Student: The target is a protein listed as Toxin, possibly a single domain of it: MRPAARLAGTGFCVTNSFKLTEDAERDVIDIYLYTVEHFGAAQAEKYSVELFQRFSQIAQNPTLGRSFADIHPGTLRTNQGSHAIYYKKHGEFVLVLRILHQMMDPARHLDE

The starting minibinder is: MEEEWEEMFRSFRKMVKRFFKRMRNNGGDEEEAERLMDLVDKMLEFFIKLARRNPENFPQIFRIFVRAAQRMFERAEE

Computed backbone of the complex, before any changes:
């Protein structure tokens, strides 16, 4: 095995990364601006930190999400606050597909 | 990767220049433009802190900031 932590000397964890699709980037922008407008900048910052912490968590352990494959093949779902994060594994990273409000119908908003 | 950063920075600078040009051409309120720029500066500080906590995602996080700021400038012109 060729450990990714060779430079660290003491770490045995392999840190996986995440990436967002263009749709997911737009979702983050929409969420940020909506939250600033309705709840203020401090809440928008707090929620954004929590959202990106959740992205890191699912990148490190993709099985945290539940399978959503019955509706969209290969897709996993997890919650953060008022939103559901839809993602899939893509080799060494997790690809965040969409971040949709929990009241939205995901079948109508997952284009892929 | 370094080229993407330079393009994003140039795009942000162009956006700021276009906004000030529009404000001057339309007789816009320079005090309002100054307030908006202060808000964008504070937002930039936040997104930099967010990117530092997620260093592998710095390009996406900065792009999110630039696009969010663009929408704020566009709304302010309405």
């Amino acid at each position: 095995m060729r450990p990714a932590a060779r430079l660290a000397g003491t770490g045995f964890c392999v840190t996986n990364s995440f990436k967002l699709t263009e749709d997911a980037e737009r979702d983050v922008i929409d969420i940020y601006l909506y939250t600033v407008e309705h709840f203020g900048a401090a809440q928008a910052e707090k929620y954004s930190v929590e959202l990106f912490q959740r992205f890191s968590q699912i990148a490190q352990n993709p099985t945290l999400g539940r399978s959503f494959a019955d509706i969209h093949p290969g897709t996993l779902r997890t919650n953060q606050g008022s939103h559901a994060i839809y993602y899939k594994k893509h080799g060494e990273f997790v690809l965040v597909l969409r971040i949709l409000h929990q009241m939205m119908d995901p079948a109508r908003h997952l284009d892929e | 990767m370094e080229e993407e950063w330079e393009e994003m920075f140039r795009s942000f600078r162009k956006m700021v220049k276009r906004f000030f040009k529009r404000m001057r051409n339309n007789g816009g309120d320079e005090e309002e433009a100054e307030r908006l720029m202060d808000l964008v500066d504070k937002m930039l500080e936040f997104f930099i802190k967010l990117a530092r906590r997620n260093p592998e995602n710095f390009p996406q996080i900065f792009r999110i900031f630039v696009r969010a700021a663009q929408r704020m400038f566009e709304r302010a012109e309405e």

All structures and changes in binding here are predictions, not measurements.

What does the binder edit F46K do?

Tutor: Predicted affinity is lower. F46, on the binder's second helix, lies against the target's Y32, E45, S48 and V49, while lysine reaches only E45. A positive charge near that glutamate seems a poor trade for the ring's broad nonpolar contact. The starting design remains the incumbent, the best so far, on which each new variant is built.

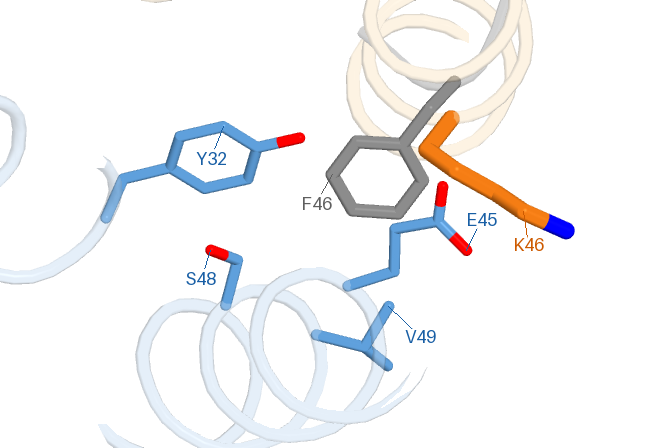
F46K is shown with the old side chain gray, the new one orange, and target residues Y32, E45, S48 and V49 blue. Each close-up shows one of several predicted models, with close polar atoms joined by dashes; a bond that most other predictions lack is treated as absent in the text.

Student: What about F58R, on the third helix?

Tutor: It makes a better predicted binder and becomes the incumbent. Neither side chain holds a steady contact with the target, and binder M72 loses its contact with target L33, so the contacts don't explain the gain.

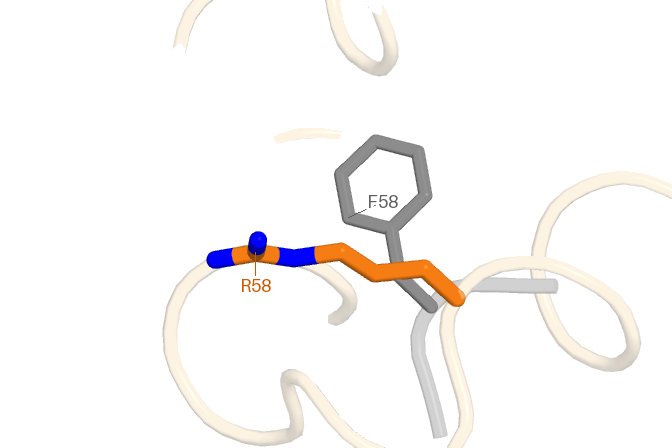
F58R is shown with no target residue near enough to draw.

Student: And I64L together with R71K?

Tutor: Predicted affinity is higher, and both edits carry forward. On the third helix, L64 keeps isoleucine's contacts with target E25, V28 and I29 and adds F52. K71 retains the salt bridge to target D30 and the contact with L33, but gives up I29, which binder A68 now touches. Binder F47 and I61 lose target Y32 and F52, respectively. Leucine's shape may suit this nonpolar patch better, though neither edit is tested alone.

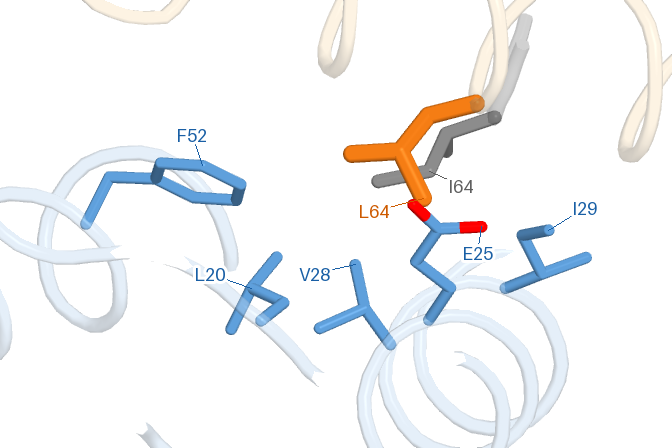
I64L is shown with target L20, E25, V28, I29 and F52.

Student: How does L39F with R63K fare?

Tutor: This variant is a poorer predicted binder, so the incumbent stays. On the second helix, F39 adds target L33 to leucine's contact with V36. On the third, K63 keeps the salt bridge to target E25 and adds one to E22. Binder I61 also regains target F52. These apparent gains leave the decline unexplained.

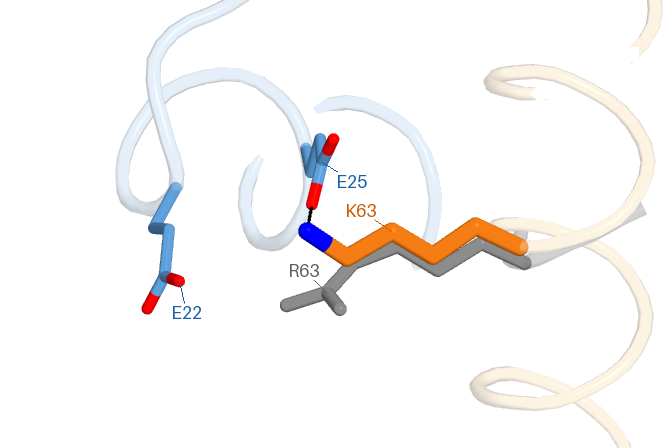
R63K is shown with target E22 and E25.

Student: What happens with L50W and N54I?

Tutor: Predicted affinity is much lower. W50, on the second helix, keeps leucine's contact with target F52 and adds S48. In the following loop, N54 only grazes target F18, F52 and S56, and isoleucine makes no lasting contact. Binder F47 regains target Y32, but binder N57 and Q60 lose their hydrogen bonds to the backbone of target F18 and L20. Either the bulky tryptophan or the altered loop might pull this end of the binder out of line.

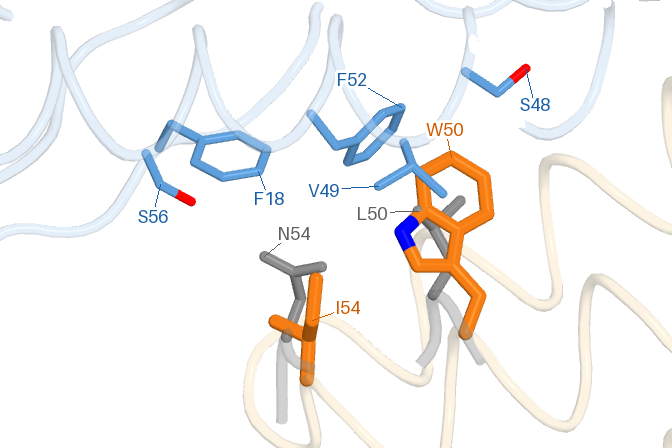
L50W and N54I are shown with target F18, S48, V49, F52 and S56.

Student: What does A68Y do?

Tutor: It gives a far poorer predicted binder. A68, on the third helix, rests against target I29, and with tyrosine the binder cannot be placed reliably on the target. There is probably too little room for a large ring where a methyl group sat.

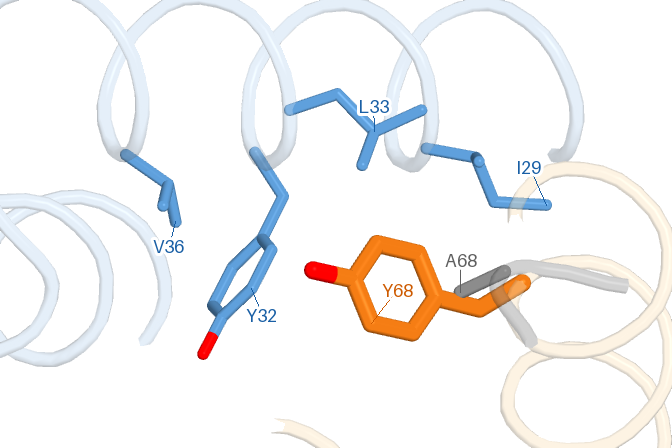
A68Y is shown with target I29, Y32, L33 and V36.

Student: And R63F with R67K, on that same helix?

Tutor: Predicted affinity is lower. F63 touches target E25 but cannot form arginine's salt bridge to it. K67 preserves both the bridge to E25 and the contact with I29, while binder L64 slips off target V28. Losing a charge pair is a plausible cause, but the edits' effects can't be separated.

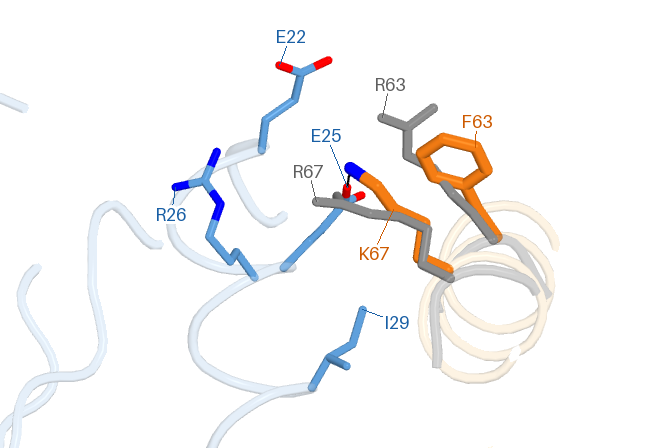
R63F and R67K are shown with target E22, E25, R26 and I29.

Student: What comes of K42L with R63Q?

Tutor: The result is a much poorer predicted binder. On the second helix, L42 settles against target A41, which lysine only brushes, but neutral Q63 loses the salt bridge to target E25. Binder K49 gains contact with target E45, while binder L39 and F46 lose target V36 and V49, and binder N57 loses its bond to the F18 backbone. The missing charge may again matter, though the changes spread across the interface.

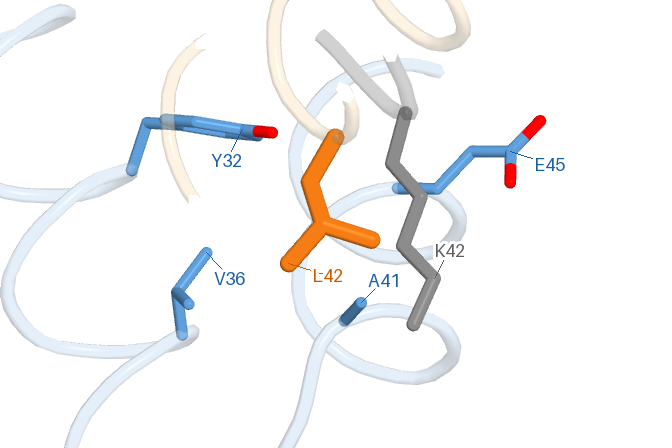
K42L is shown with target Y32, V36, A41 and E45.

Student: How about F46L?

Tutor: Predicted affinity is higher, making this the new incumbent. Leucine keeps target Y32, E45 and S48 and lets go of V49. Binder K42 now meets target A41, and binder N54 hydrogen-bonds to target S56, although the binder's E45 comes near the like-charged target E45. Taken with F46K, this suggests the site wants a nonpolar side chain, and that a smaller one may let the binder seat better.

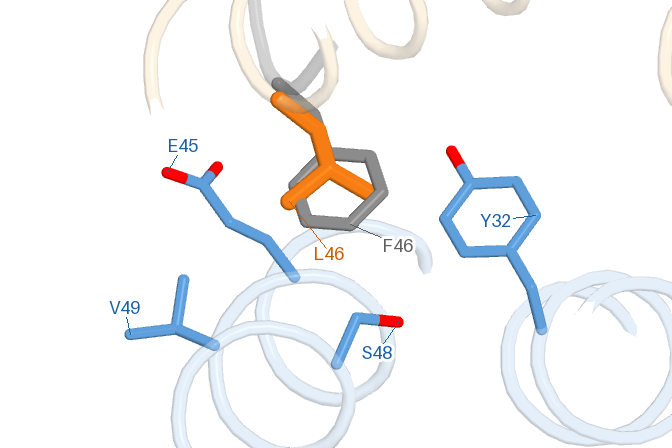
F46L is shown with target Y32, E45, S48 and V49.

Student: What about M43F, a turn earlier on that helix?

Tutor: That variant is a far poorer predicted binder. Phenylalanine keeps methionine's contact with target Y32 and adds L33, while binder R67 loses target I29. A rigid ring may wedge the helices apart where flexible methionine fits, though the contacts hardly explain so large a drop.

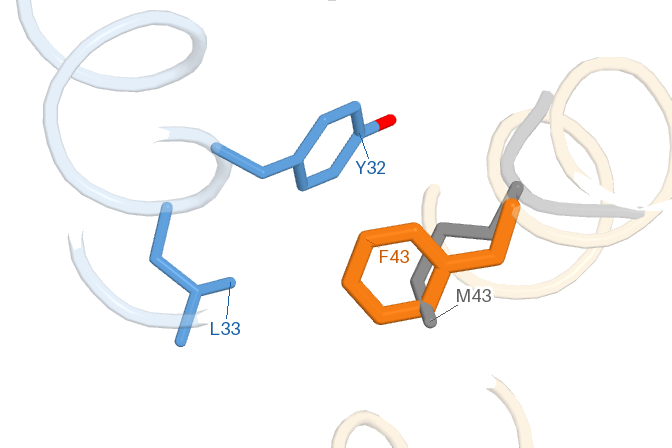
M43F is shown with target Y32 and L33.

Student: And I61T, on the third helix?

Tutor: Predicted affinity is about the same, and the incumbent stays. I61 touches target F52, whereas the smaller, more polar threonine has no steady partner. Binder E56 picks up target S17. The isoleucine contact appears dispensable, or else is compensated.

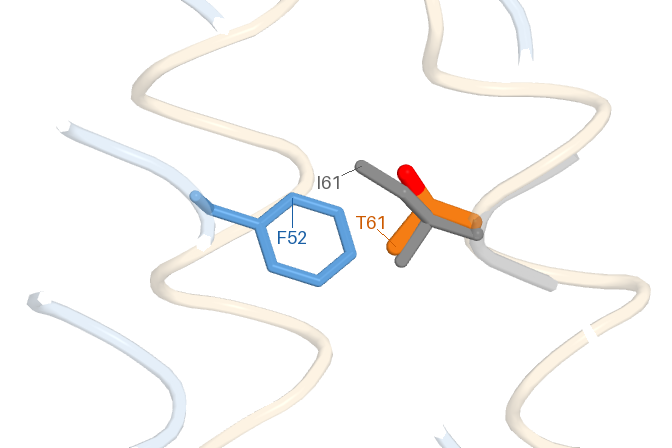
I61T is shown with target F52.

Student: What does R53S do?

Tutor: It leaves predicted affinity essentially unchanged, so it isn't kept. Binder R53, late in the second helix, only skims target V49 and Q53, and serine makes no lasting contact. This edge position seems to contribute little.

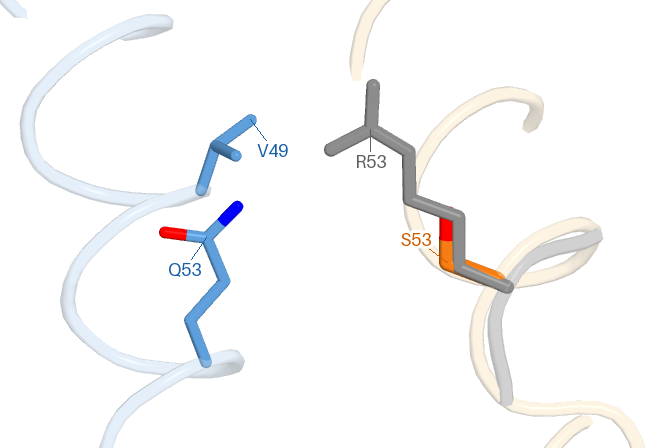
R53S is shown with target V49 and Q53.

Student: How does L64H with R75M turn out?

Tutor: Predicted affinity is far lower, and no dependable bound arrangement emerges. In the incumbent, L64 nestles among target E25, V28, I29 and F52, while R75, near the end of the third helix, touches L33 and pairs with E37. Histidine brings a polar ring to a largely greasy patch, and methionine cannot make the salt bridge. Either could be responsible.

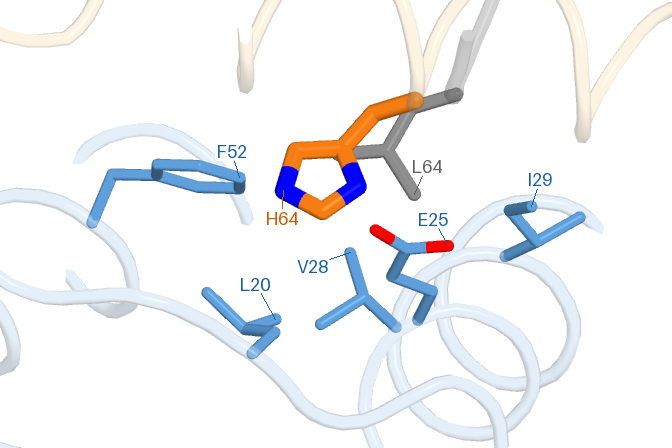
L64H is shown with target L20, E25, V28, I29 and F52.

Student: What about Q60R?

Tutor: It is a much poorer predicted binder. Q60, early in the third helix, touches target L20 and E25 and hydrogen-bonds to the L20 backbone and to E25. Arginine loses all this and lies against target K19, another positive charge. Binder N57 and R67 also lose their bonds to the backbone of target F18 and E22, and binder L64 loses target V28. Glutamine's neutral amide, which both donates and accepts hydrogen bonds, seems well matched here.

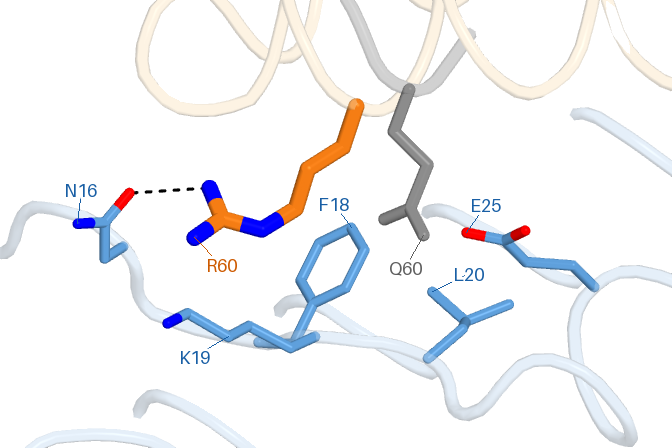
Q60R is shown with target N16, F18, K19, L20 and E25.

Student: And A68N?

Tutor: Predicted affinity is much lower, with the binder's placement left uncertain. Asparagine is smaller than tyrosine, yet still larger and more polar than alanine. Both results suggest that the space beside target I29 suits a very small nonpolar group.

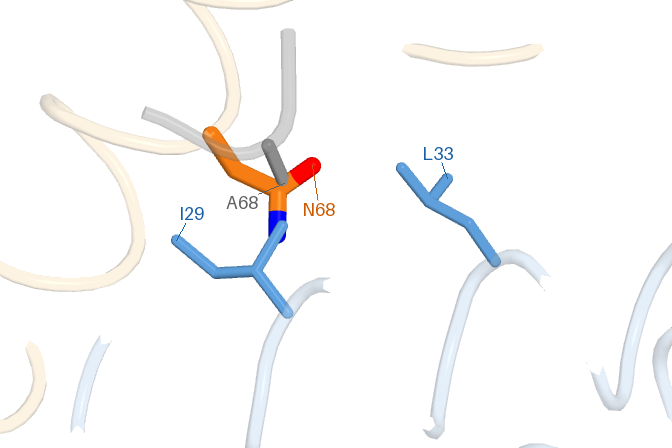
A68N is shown with target I29 and L33.

Student: What happens with L39I and M43Y?

Tutor: They make a far poorer predicted binder, with no trustworthy model of the complex. In the incumbent, L39 touches target V36 and M43 touches Y32. Trouble from a ring at 43 would agree with M43F, but isoleucine's different branching could also contribute.

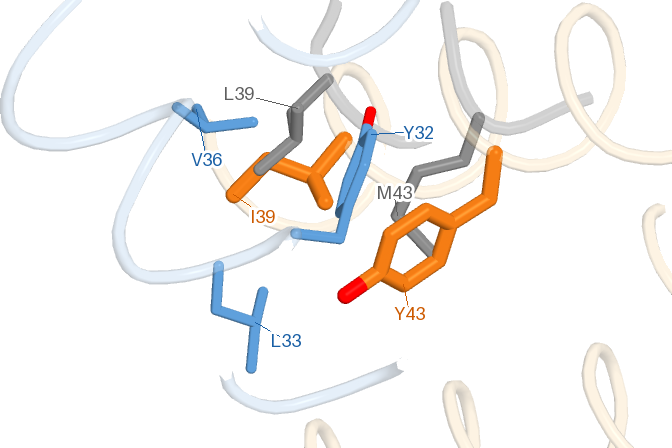
L39I and M43Y are shown with target Y32, L33 and V36.

Student: What about Q60E with L64H?

Tutor: Predicted affinity is far lower, and the binding position is unresolved. Glutamate cannot donate glutamine's hydrogen bonds and would bring negative charge near target E25, while histidine replaces leucine at the V28, I29 and F52 patch. Both variants with H64 fare badly, but each carries another edit, so its share is unknown.

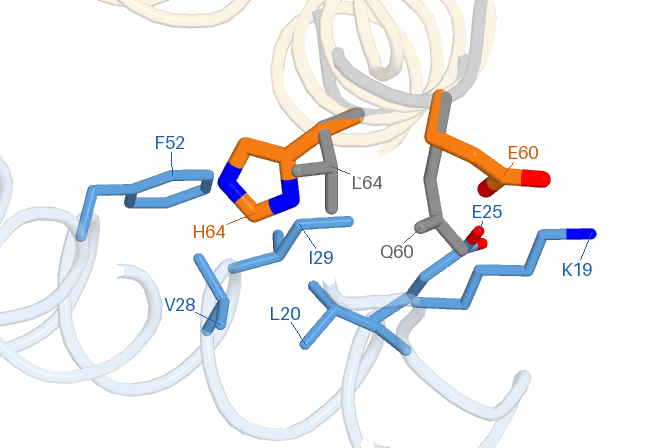
Q60E and L64H are shown, with the variant laid onto the earlier design's pose, beside target K19, L20, E25, V28, I29 and F52.

Student: And Q60Y with R67E?

Tutor: This is a much poorer predicted binder, for which no reliable placement is found. Tyrosine puts a bulky ring where glutamine bonds to target L20 and E25. R67 pairs with E25, bonds to the target's E22 backbone and touches I29. Glutamate there might welcome nearby target R26, but would probably repel E25. Either edit could account for the loss.

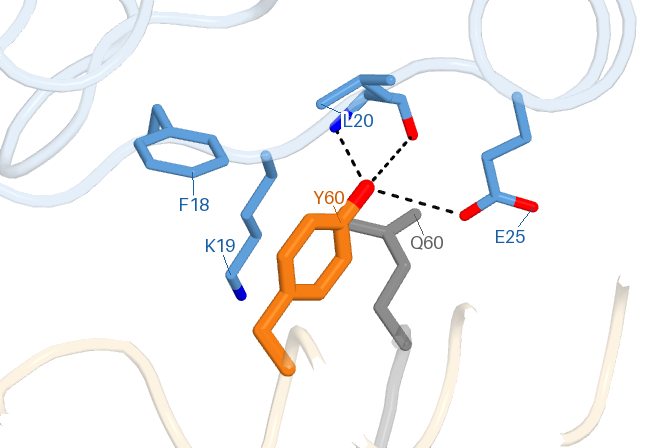
Q60Y is shown with target F18, K19, L20 and E25.

Student: What does N57L do?

Tutor: Predicted affinity is much lower, and the complex can't be modelled with confidence. N57, in the loop before the third helix, touches target F18 and hydrogen-bonds to its backbone. Leucine is similar in size, but its side chain cannot make that bond, which suggests the polar link matters.

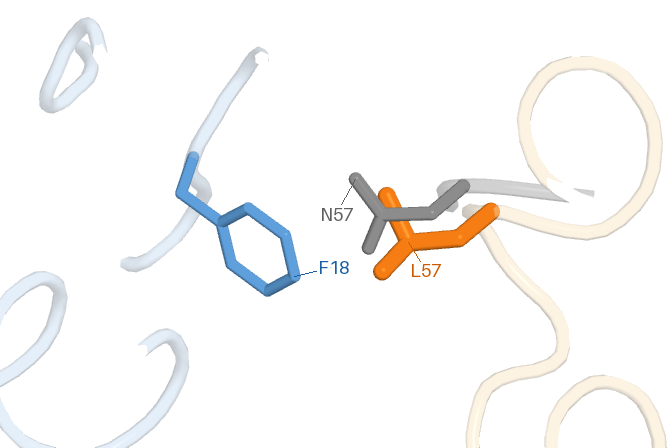
N57L is shown with target F18.

Student: Which design is best overall?

Tutor: The incumbent carrying F46L, F58R, I64L and R71K. It is a far better predicted binder than the start, with a confidently modelled interface: MEEEWEEMFRSFRKMVKRFFKRMRNNGGDEEEAERLMDLVDKMLELFIKLARRNPENRPQIFRLFVRAAQKMFERAEE

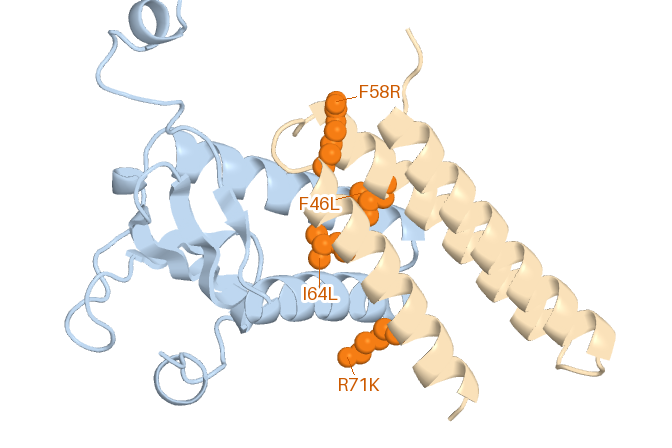
The final complex is shown with the target pale blue, the binder pale orange, and side chains that differ from the start as orange spheres.

Student: So what does this target want from a binder?

Tutor: The predictions favor nonpolar side chains of modest size against its helices: leucine at binder 46 and methionine at 43 by target Y32, alanine at 68 against I29, and leucine at 64 by V28, I29 and F52. Binder L39 and L50 extend that surface. Beside it, they favor the amides of binder N57 and Q60, bonded to the backbone of target F18 and L20.

They also favor positive residues at binder 63, 67, 71 and 75, facing target E22, E25, D30 and E37, though that evidence comes from paired edits. Arginine is preferred to phenylalanine at 58 for unclear reasons, while 53 and 61 tolerate smaller polar residues. The predictions argue against rings at 43, enlarging 68, lysine at 46, replacing the amides at 57 and 60 and, less certainly, histidine at 64.